# A nanobody against a bacterial antitoxin: edits across the interface

The binder covered a mostly helical surface of a bacterial antitoxin, where acidic side chains lay among aromatic and small nonpolar ones, with a short loop at one edge. It was a 117-residue nanobody (VHH) that made contact through all three CDR loops and part of its framework. All structures and outcomes here came from a predictive model, and no binding was measured.

Target sequence: MMDIAEATISKPLHRILSELTGAERFDIALHLATKDLVRLRLKEAEENLKMFAGRYGMSFDQFQRAWESGQIANRHSYEVERDFWEWEAAHTDRVKLNEMLDRLP

Starting nanobody: EVQLVESGGGLVQTGGSLRLSCTASGSISSFYSMGWYRQVPGTQYELVAGISSLGRIRYEDSVKGRFTISRDNAKNTLYLQMNSLKPEDTGMYYCAGLRPFLRTYSWGQGTQVTVSS

Predicted complex (target, then binder):
């Protein structure tokens, strides 16, 4: 059965992937590029985790407890609520991206 | 891009109730967190209520006990049940959701809530 993805890929895209990955076969190049994209997203998530921990001077677990006990200044402001959800999201992203990376040996 | 569309706003007397709905053009379960925000024009957005995909719920202090946020993933809809409404609750109400990986927000166009005395 023909690989539909290979039948539809433009020559410029294939060449770019080959140059970036060092692989001439499209399926290998795509696998390597996907792995690098997952690594990039993981690095971005880890940078966000570090940024939030630095901003609040604590771990996310500590932040959650401080939040629930009312120790976070302006905890219901748009900015602090956004930080809570984005920090939680970065933790979730890290978990999901590591799982994706495990599937791309 | 996933679009969010709010409905259910309107004019209601003090003490009344409204139920706001926010329907997503894509799957609502793909958002990490969603929330309802309100604004009087020319002021900063104020979080009213938020809910995460992990089940964490947050309310602004002045609405706690009167408002209830909920998600129905099967109906692809976020709700805000607003009871015991006060004139201070008047404003434009927006639905917003945090997307994974790129962590961008999607915002609706808003629905007006007006509480008369």

Residues were numbered sequentially along each chain, without an antibody numbering scheme. Each design was made from, and compared with, the parent sequence, meaning the best one up to that point.

## Target W85 and its surroundings

The first design carried L98→S in CDR3, where the leucine had rested against target W85 and E86. It was inferior by the score and was dropped. The model could not place the binder reliably, possibly because a small, polar serine could not cover the tryptophan ring as leucine had.

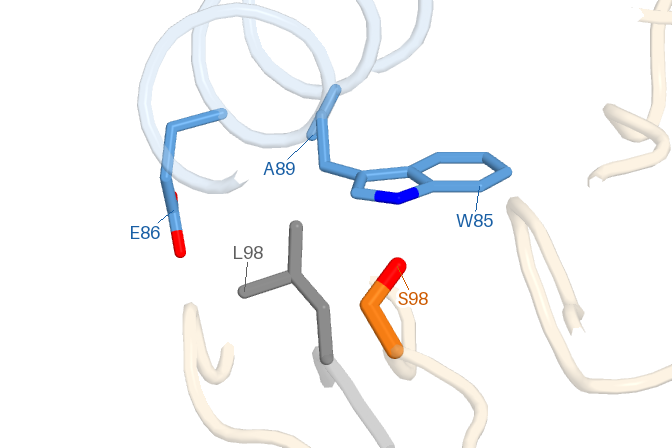
L98→S beside target W85, E86 and A89, with the old side chain in gray, the new one in orange and target residues in blue. Dashes in these pictures mark polar contacts in a single prediction; the text counts only contacts that most of the models share.

In CDR2, G50→I replaced a glycine that only grazed target W85. The score judged this design inferior, and the parent sequence stayed. No dependable complex emerged; a branched side chain may have been too large for the space next to the ring.

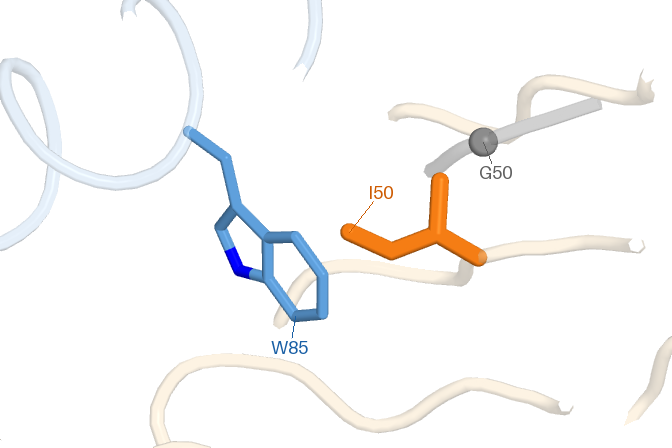
G50→I beside target W85.

L98→K returned to the leucine lying against target W85 and E86. This design was inferior and was set aside, its binding geometry uncertain. Lysine could in principle pair with E86, but both substitutions at this position suggested a need for nonpolar bulk.

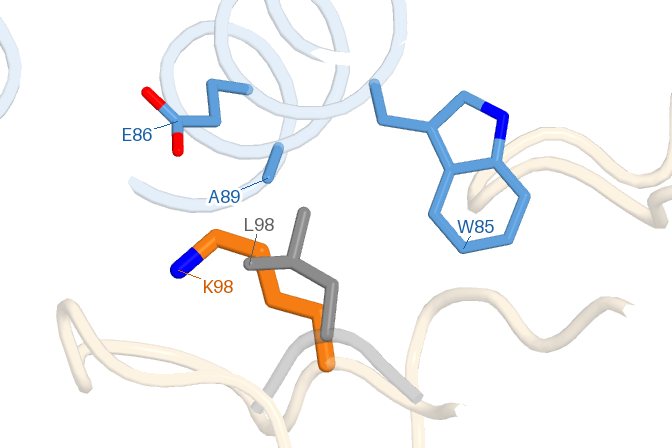
L98→K with target W85, E86 and A89.

The CDR1 edit S33→W changed a serine in contact with target W85. The result, inferior by the score, was not kept. The model settled on no clear arrangement, perhaps because a second indole ring could not fit where serine had sat.

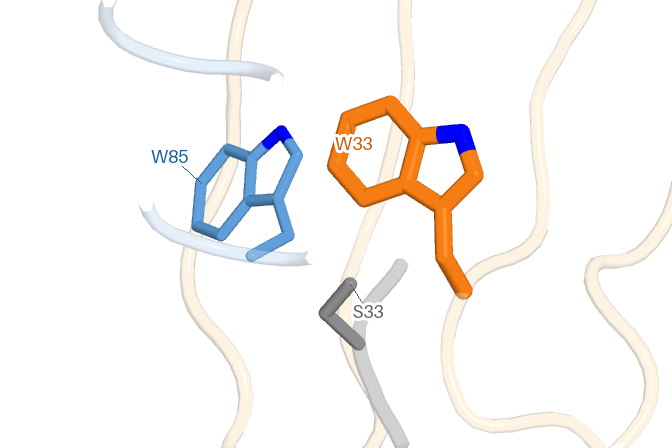
S33→W next to target W85.

One design combined Y32→L, L54→S and L102→F. Binder Y32 had touched target A89, T92 and D93, hydrogen-bonding to the last; L54 had lain against target E88, and L102 had brushed target R41. The combination was inferior and was discarded. With three simultaneous edits and no trustworthy structure, the loss could not be assigned to any one.

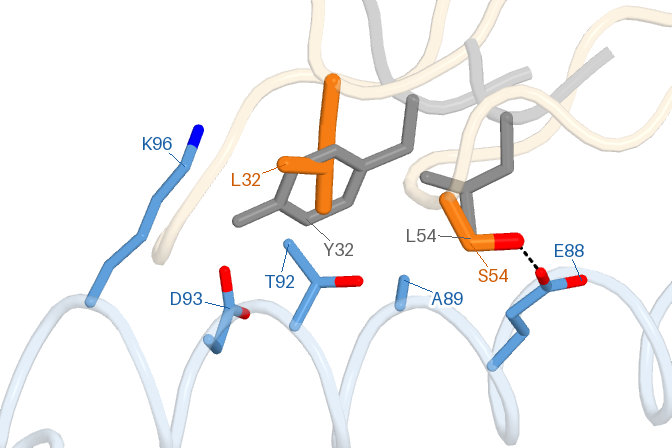
Y32→L and L54→S with target E88, A89, T92, D93 and K96.

S33→L put a medium-sized hydrophobic residue in place of the serine touching target W85. By the score, the parent sequence remained superior. The binder's placement was again unresolved, and crowding beside the ring was a plausible cause.

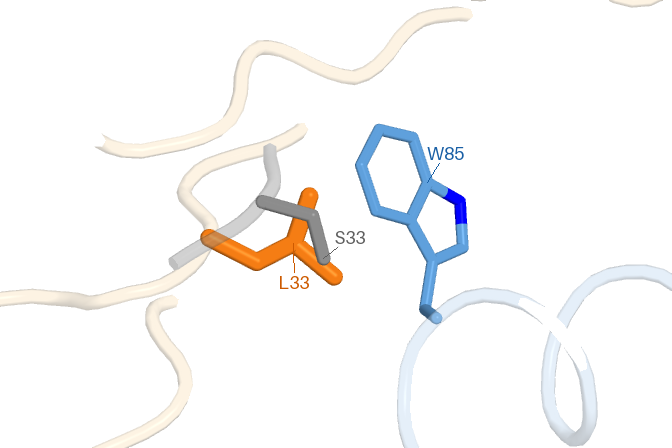
S33→L next to target W85.

## CDR3 and CDR1 near target D93

R99→L altered a CDR3 arginine that had no consistent contact with the target. The design proved inferior and was abandoned, with no reliable complex predicted. Contacts did not explain this, although the arginine may have supported the loop's shape or complemented the acidic surface from a distance.

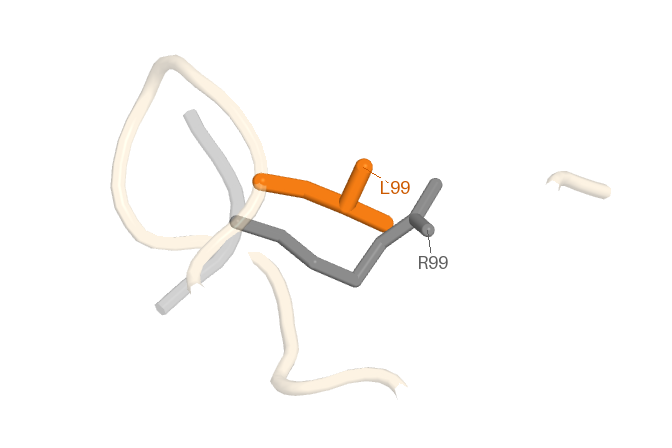
R99→L, with no target residue close enough to be drawn.

F101→Y added a hydroxyl to a CDR3 ring that lay across target D93, K96, L97 and M100, while its backbone hydrogen-bonded to D93. This design was superior by the score and became the parent sequence. Tyrosine kept the backbone bond and all those contacts except K96, and binder L102 now met target R41. The hydroxyl had no evident partner, so the gain may have reflected a small reseating of the loop.

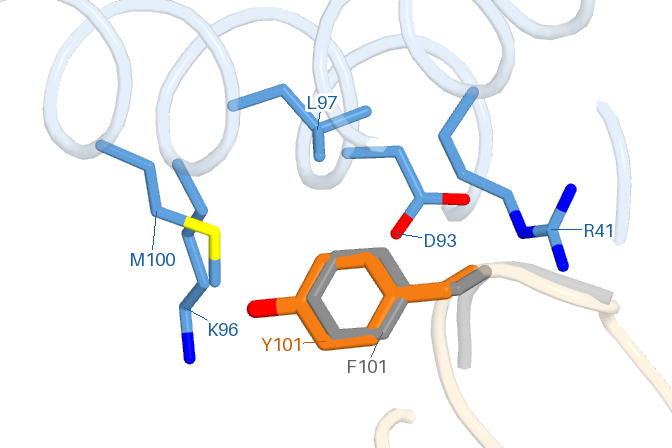
F101→Y among target R41, D93, K96, L97 and M100.

Y32→N shortened a CDR1 residue that, in this parent sequence, touched target A89, T92, D93 and K96 and hydrogen-bonded to D93. The design was superior by a wide margin and was carried forward. Asparagine retained only the A89 contact and the D93 bond. Elsewhere, binder S52 gained a hydrogen bond to target E88, and binder R103 switched its salt bridge from target D93 to E86. A smaller polar side chain probably let the neighbouring loops settle better against the helix.

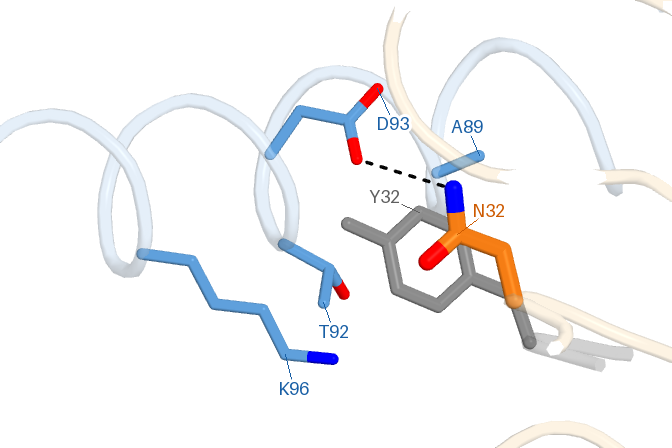
Y32→N with target A89, T92, D93 and K96.

## The helix face from target W85 to D93

S33→N placed an amide at the serine touching target W85. The score found it far inferior, and it was not adopted. Asparagine still touched W85 and hydrogen-bonded to its backbone, but binder Y37 lost contact with target Y78, and binder Y105 with target E86. In this setting, the new bond may have come at the cost of shifting the wider interface.

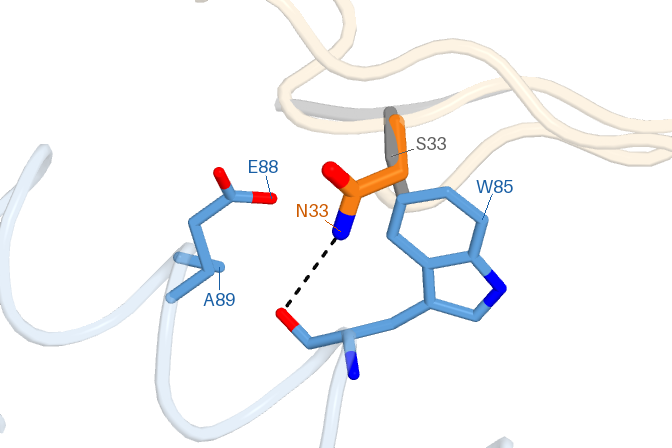
S33→N near target W85, E88 and A89.

R103→Y removed a CDR3 arginine that touched and hydrogen-bonded to target N48 and formed a salt bridge with target E86. The design was about level with the parent sequence, which was retained. Tyrosine lay against target A89, A90 and D93 and hydrogen-bonded to D93, while binder Y105 lost its E86 contact. One set of interactions apparently offset the other.

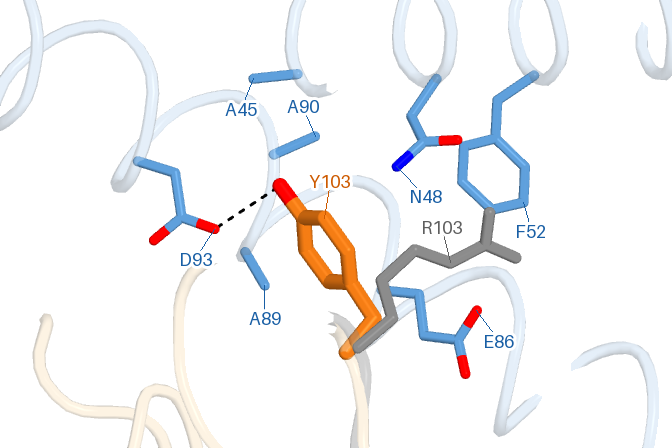
R103→Y with target N48, E86, A89, A90 and D93.

L54→S, this time alone, replaced the CDR2 leucine resting against target E88. It was markedly inferior by the score and was dropped. Serine hydrogen-bonded to E88 through both side chain and backbone, but the salt bridge between binder R103 and target E86 disappeared. Bonds on an exposed surface compete with water, and these may not have made up for the leucine's bulk.

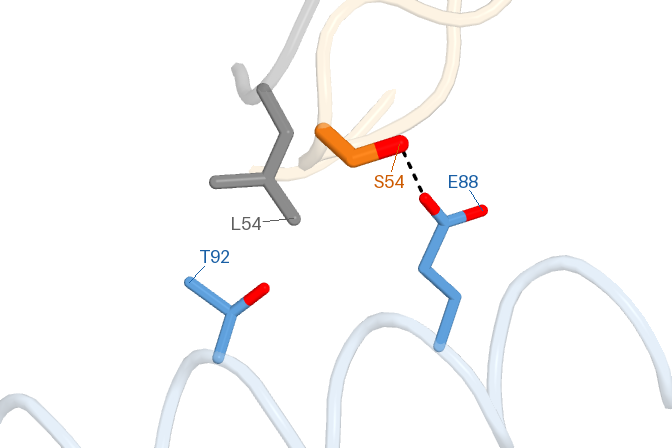
L54→S near target E88 and T92.

S33→N, P100→S and R103→Y were then made together. Binder S33 had touched target W85, P100 had skimmed target D93, and R103 had engaged target N48 and E86. The score rated this design superior, and it became the parent sequence.

Binder N33 touched W85 and hydrogen-bonded to target E88, S100 still only skimmed D93, and Y103 lay against target A89, A90 and D93, bonding to the last. Binder Y37, L98 and Y105 gained contact with W85, whereas binder S52 lost its contacts with W85 and E88, and L54 its contact with E88. Since neither of the other edits had helped alone, removing the proline may have let CDR3 adjust and accommodate them. P100→S was never tested separately, so credit belonged to the combination.

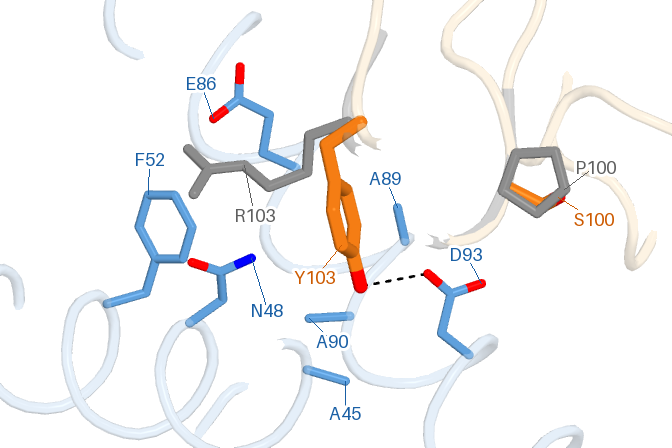
R103→Y and P100→S with target N48, E86, A89, A90 and D93.

## Loop contacts along the helix

Another design joined S52→M, Y101→G and Y105→F. Binder S52 had been at the fringe of target E88. Y101 had covered target D93, K96, L97 and M100, with a backbone bond to D93, and Y105 had touched target R82, W85 and E86, hydrogen-bonding to E86. Far inferior by the score, the design was discarded. The model gave no credible complex; losing a ring, losing a hydroxyl and adding bulk could each have contributed.

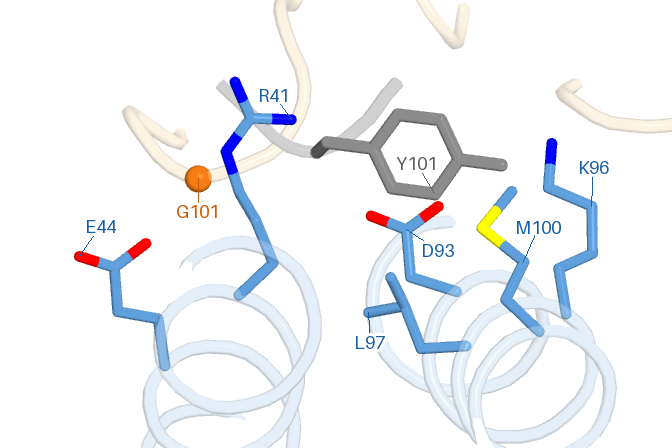
Y101→G with target R41, D93, K96, L97 and M100.

Y103→R reversed an earlier edit, removing the tyrosine that lay against target A89, A90 and D93 and hydrogen-bonded to D93. The score was essentially unchanged, and tyrosine stayed. Arginine touched only target N48, suggesting that the earlier gain had not depended on tyrosine here.

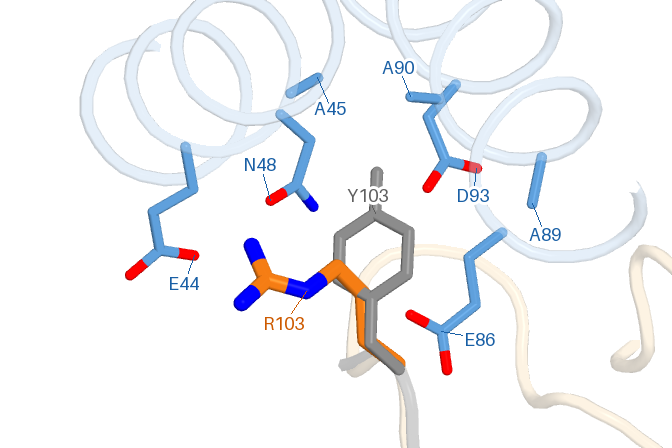
Y103→R with target N48, E86, A89, A90 and D93.

G97→A added a methyl group to a CDR3 glycine in marginal contact with target W85. Neither superior nor inferior to any clear degree, it was not carried forward. Alanine remained just as marginal, and binder N32 lost its hydrogen bond to target D93. The methyl group seemed to fit without adding useful contact.

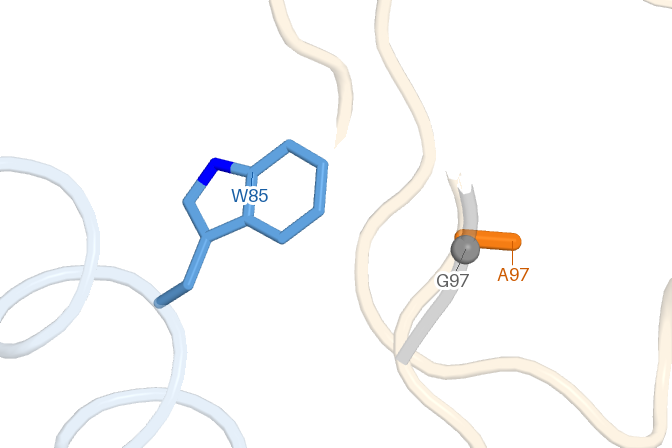
G97→A beside target W85.

N32→Q lengthened the CDR1 amide that touched target A89 and T92 and hydrogen-bonded to D93. The two were comparable by the score, so the parent sequence stood. Glutamine kept both contacts and bonded to T92 instead, implying that a modest polar side chain mattered more than its exact partner.

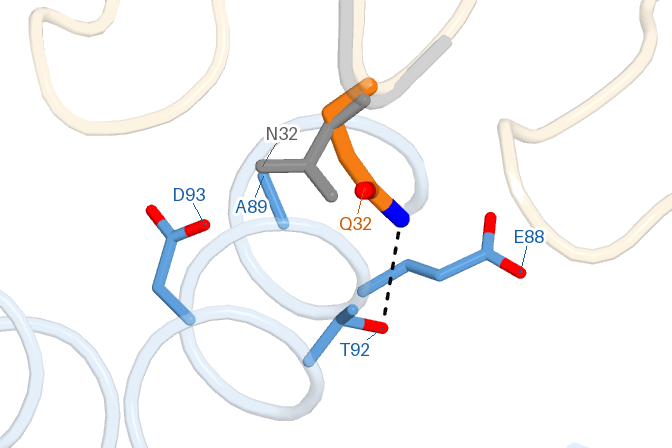
N32→Q with target E88, A89, T92 and D93.

## The interface as a whole

The best design carried Y32→N, S33→N, P100→S, F101→Y and R103→Y. It was far superior to the starting nanobody by the score, and its interface was predicted with confidence.

Final nanobody: EVQLVESGGGLVQTGGSLRLSCTASGSISSFNNMGWYRQVPGTQYELVAGISSLGRIRYEDSVKGRFTISRDNAKNTLYLQMNSLKPEDTGMYYCAGLRSYLYTYSWGQGTQVTVSS

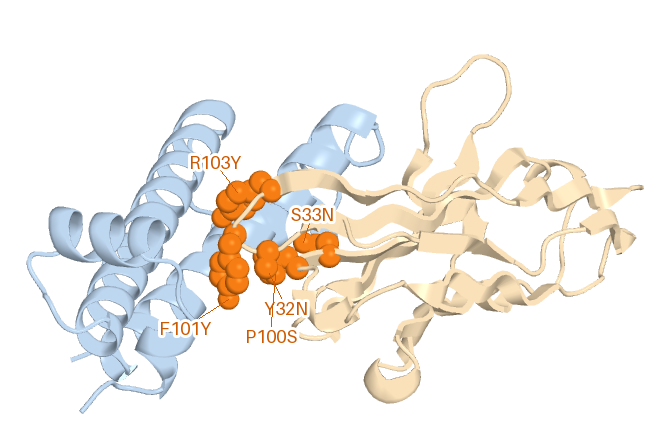
The whole final complex, with the target in pale blue, the binder in pale orange and side chains that differ from the start as orange spheres.

The predictions favored enclosing target W85 with nonpolar and aromatic side chains, supplied by binder Y37, L47, L98 and Y105. Further along the helix, they favored tyrosine at binder 101, over target L97 and M100 with its backbone bonded to D93. Binder 32 was best served by an amide, while 103 accepted either tyrosine or arginine. Binder R56, R58 and D61 formed salt bridges with target E88, E81 and R75, respectively, though no edit tested them.

The predictions disfavored large side chains at binder 33 and 50, serine or lysine at 98, serine at 54 and leucine in place of R99. Asparagine at 33 was accommodated only alongside the CDR3 edits. Overall, they favored a close fit around W85, with new hydrogen bonds useful only when that surrounding fit was preserved.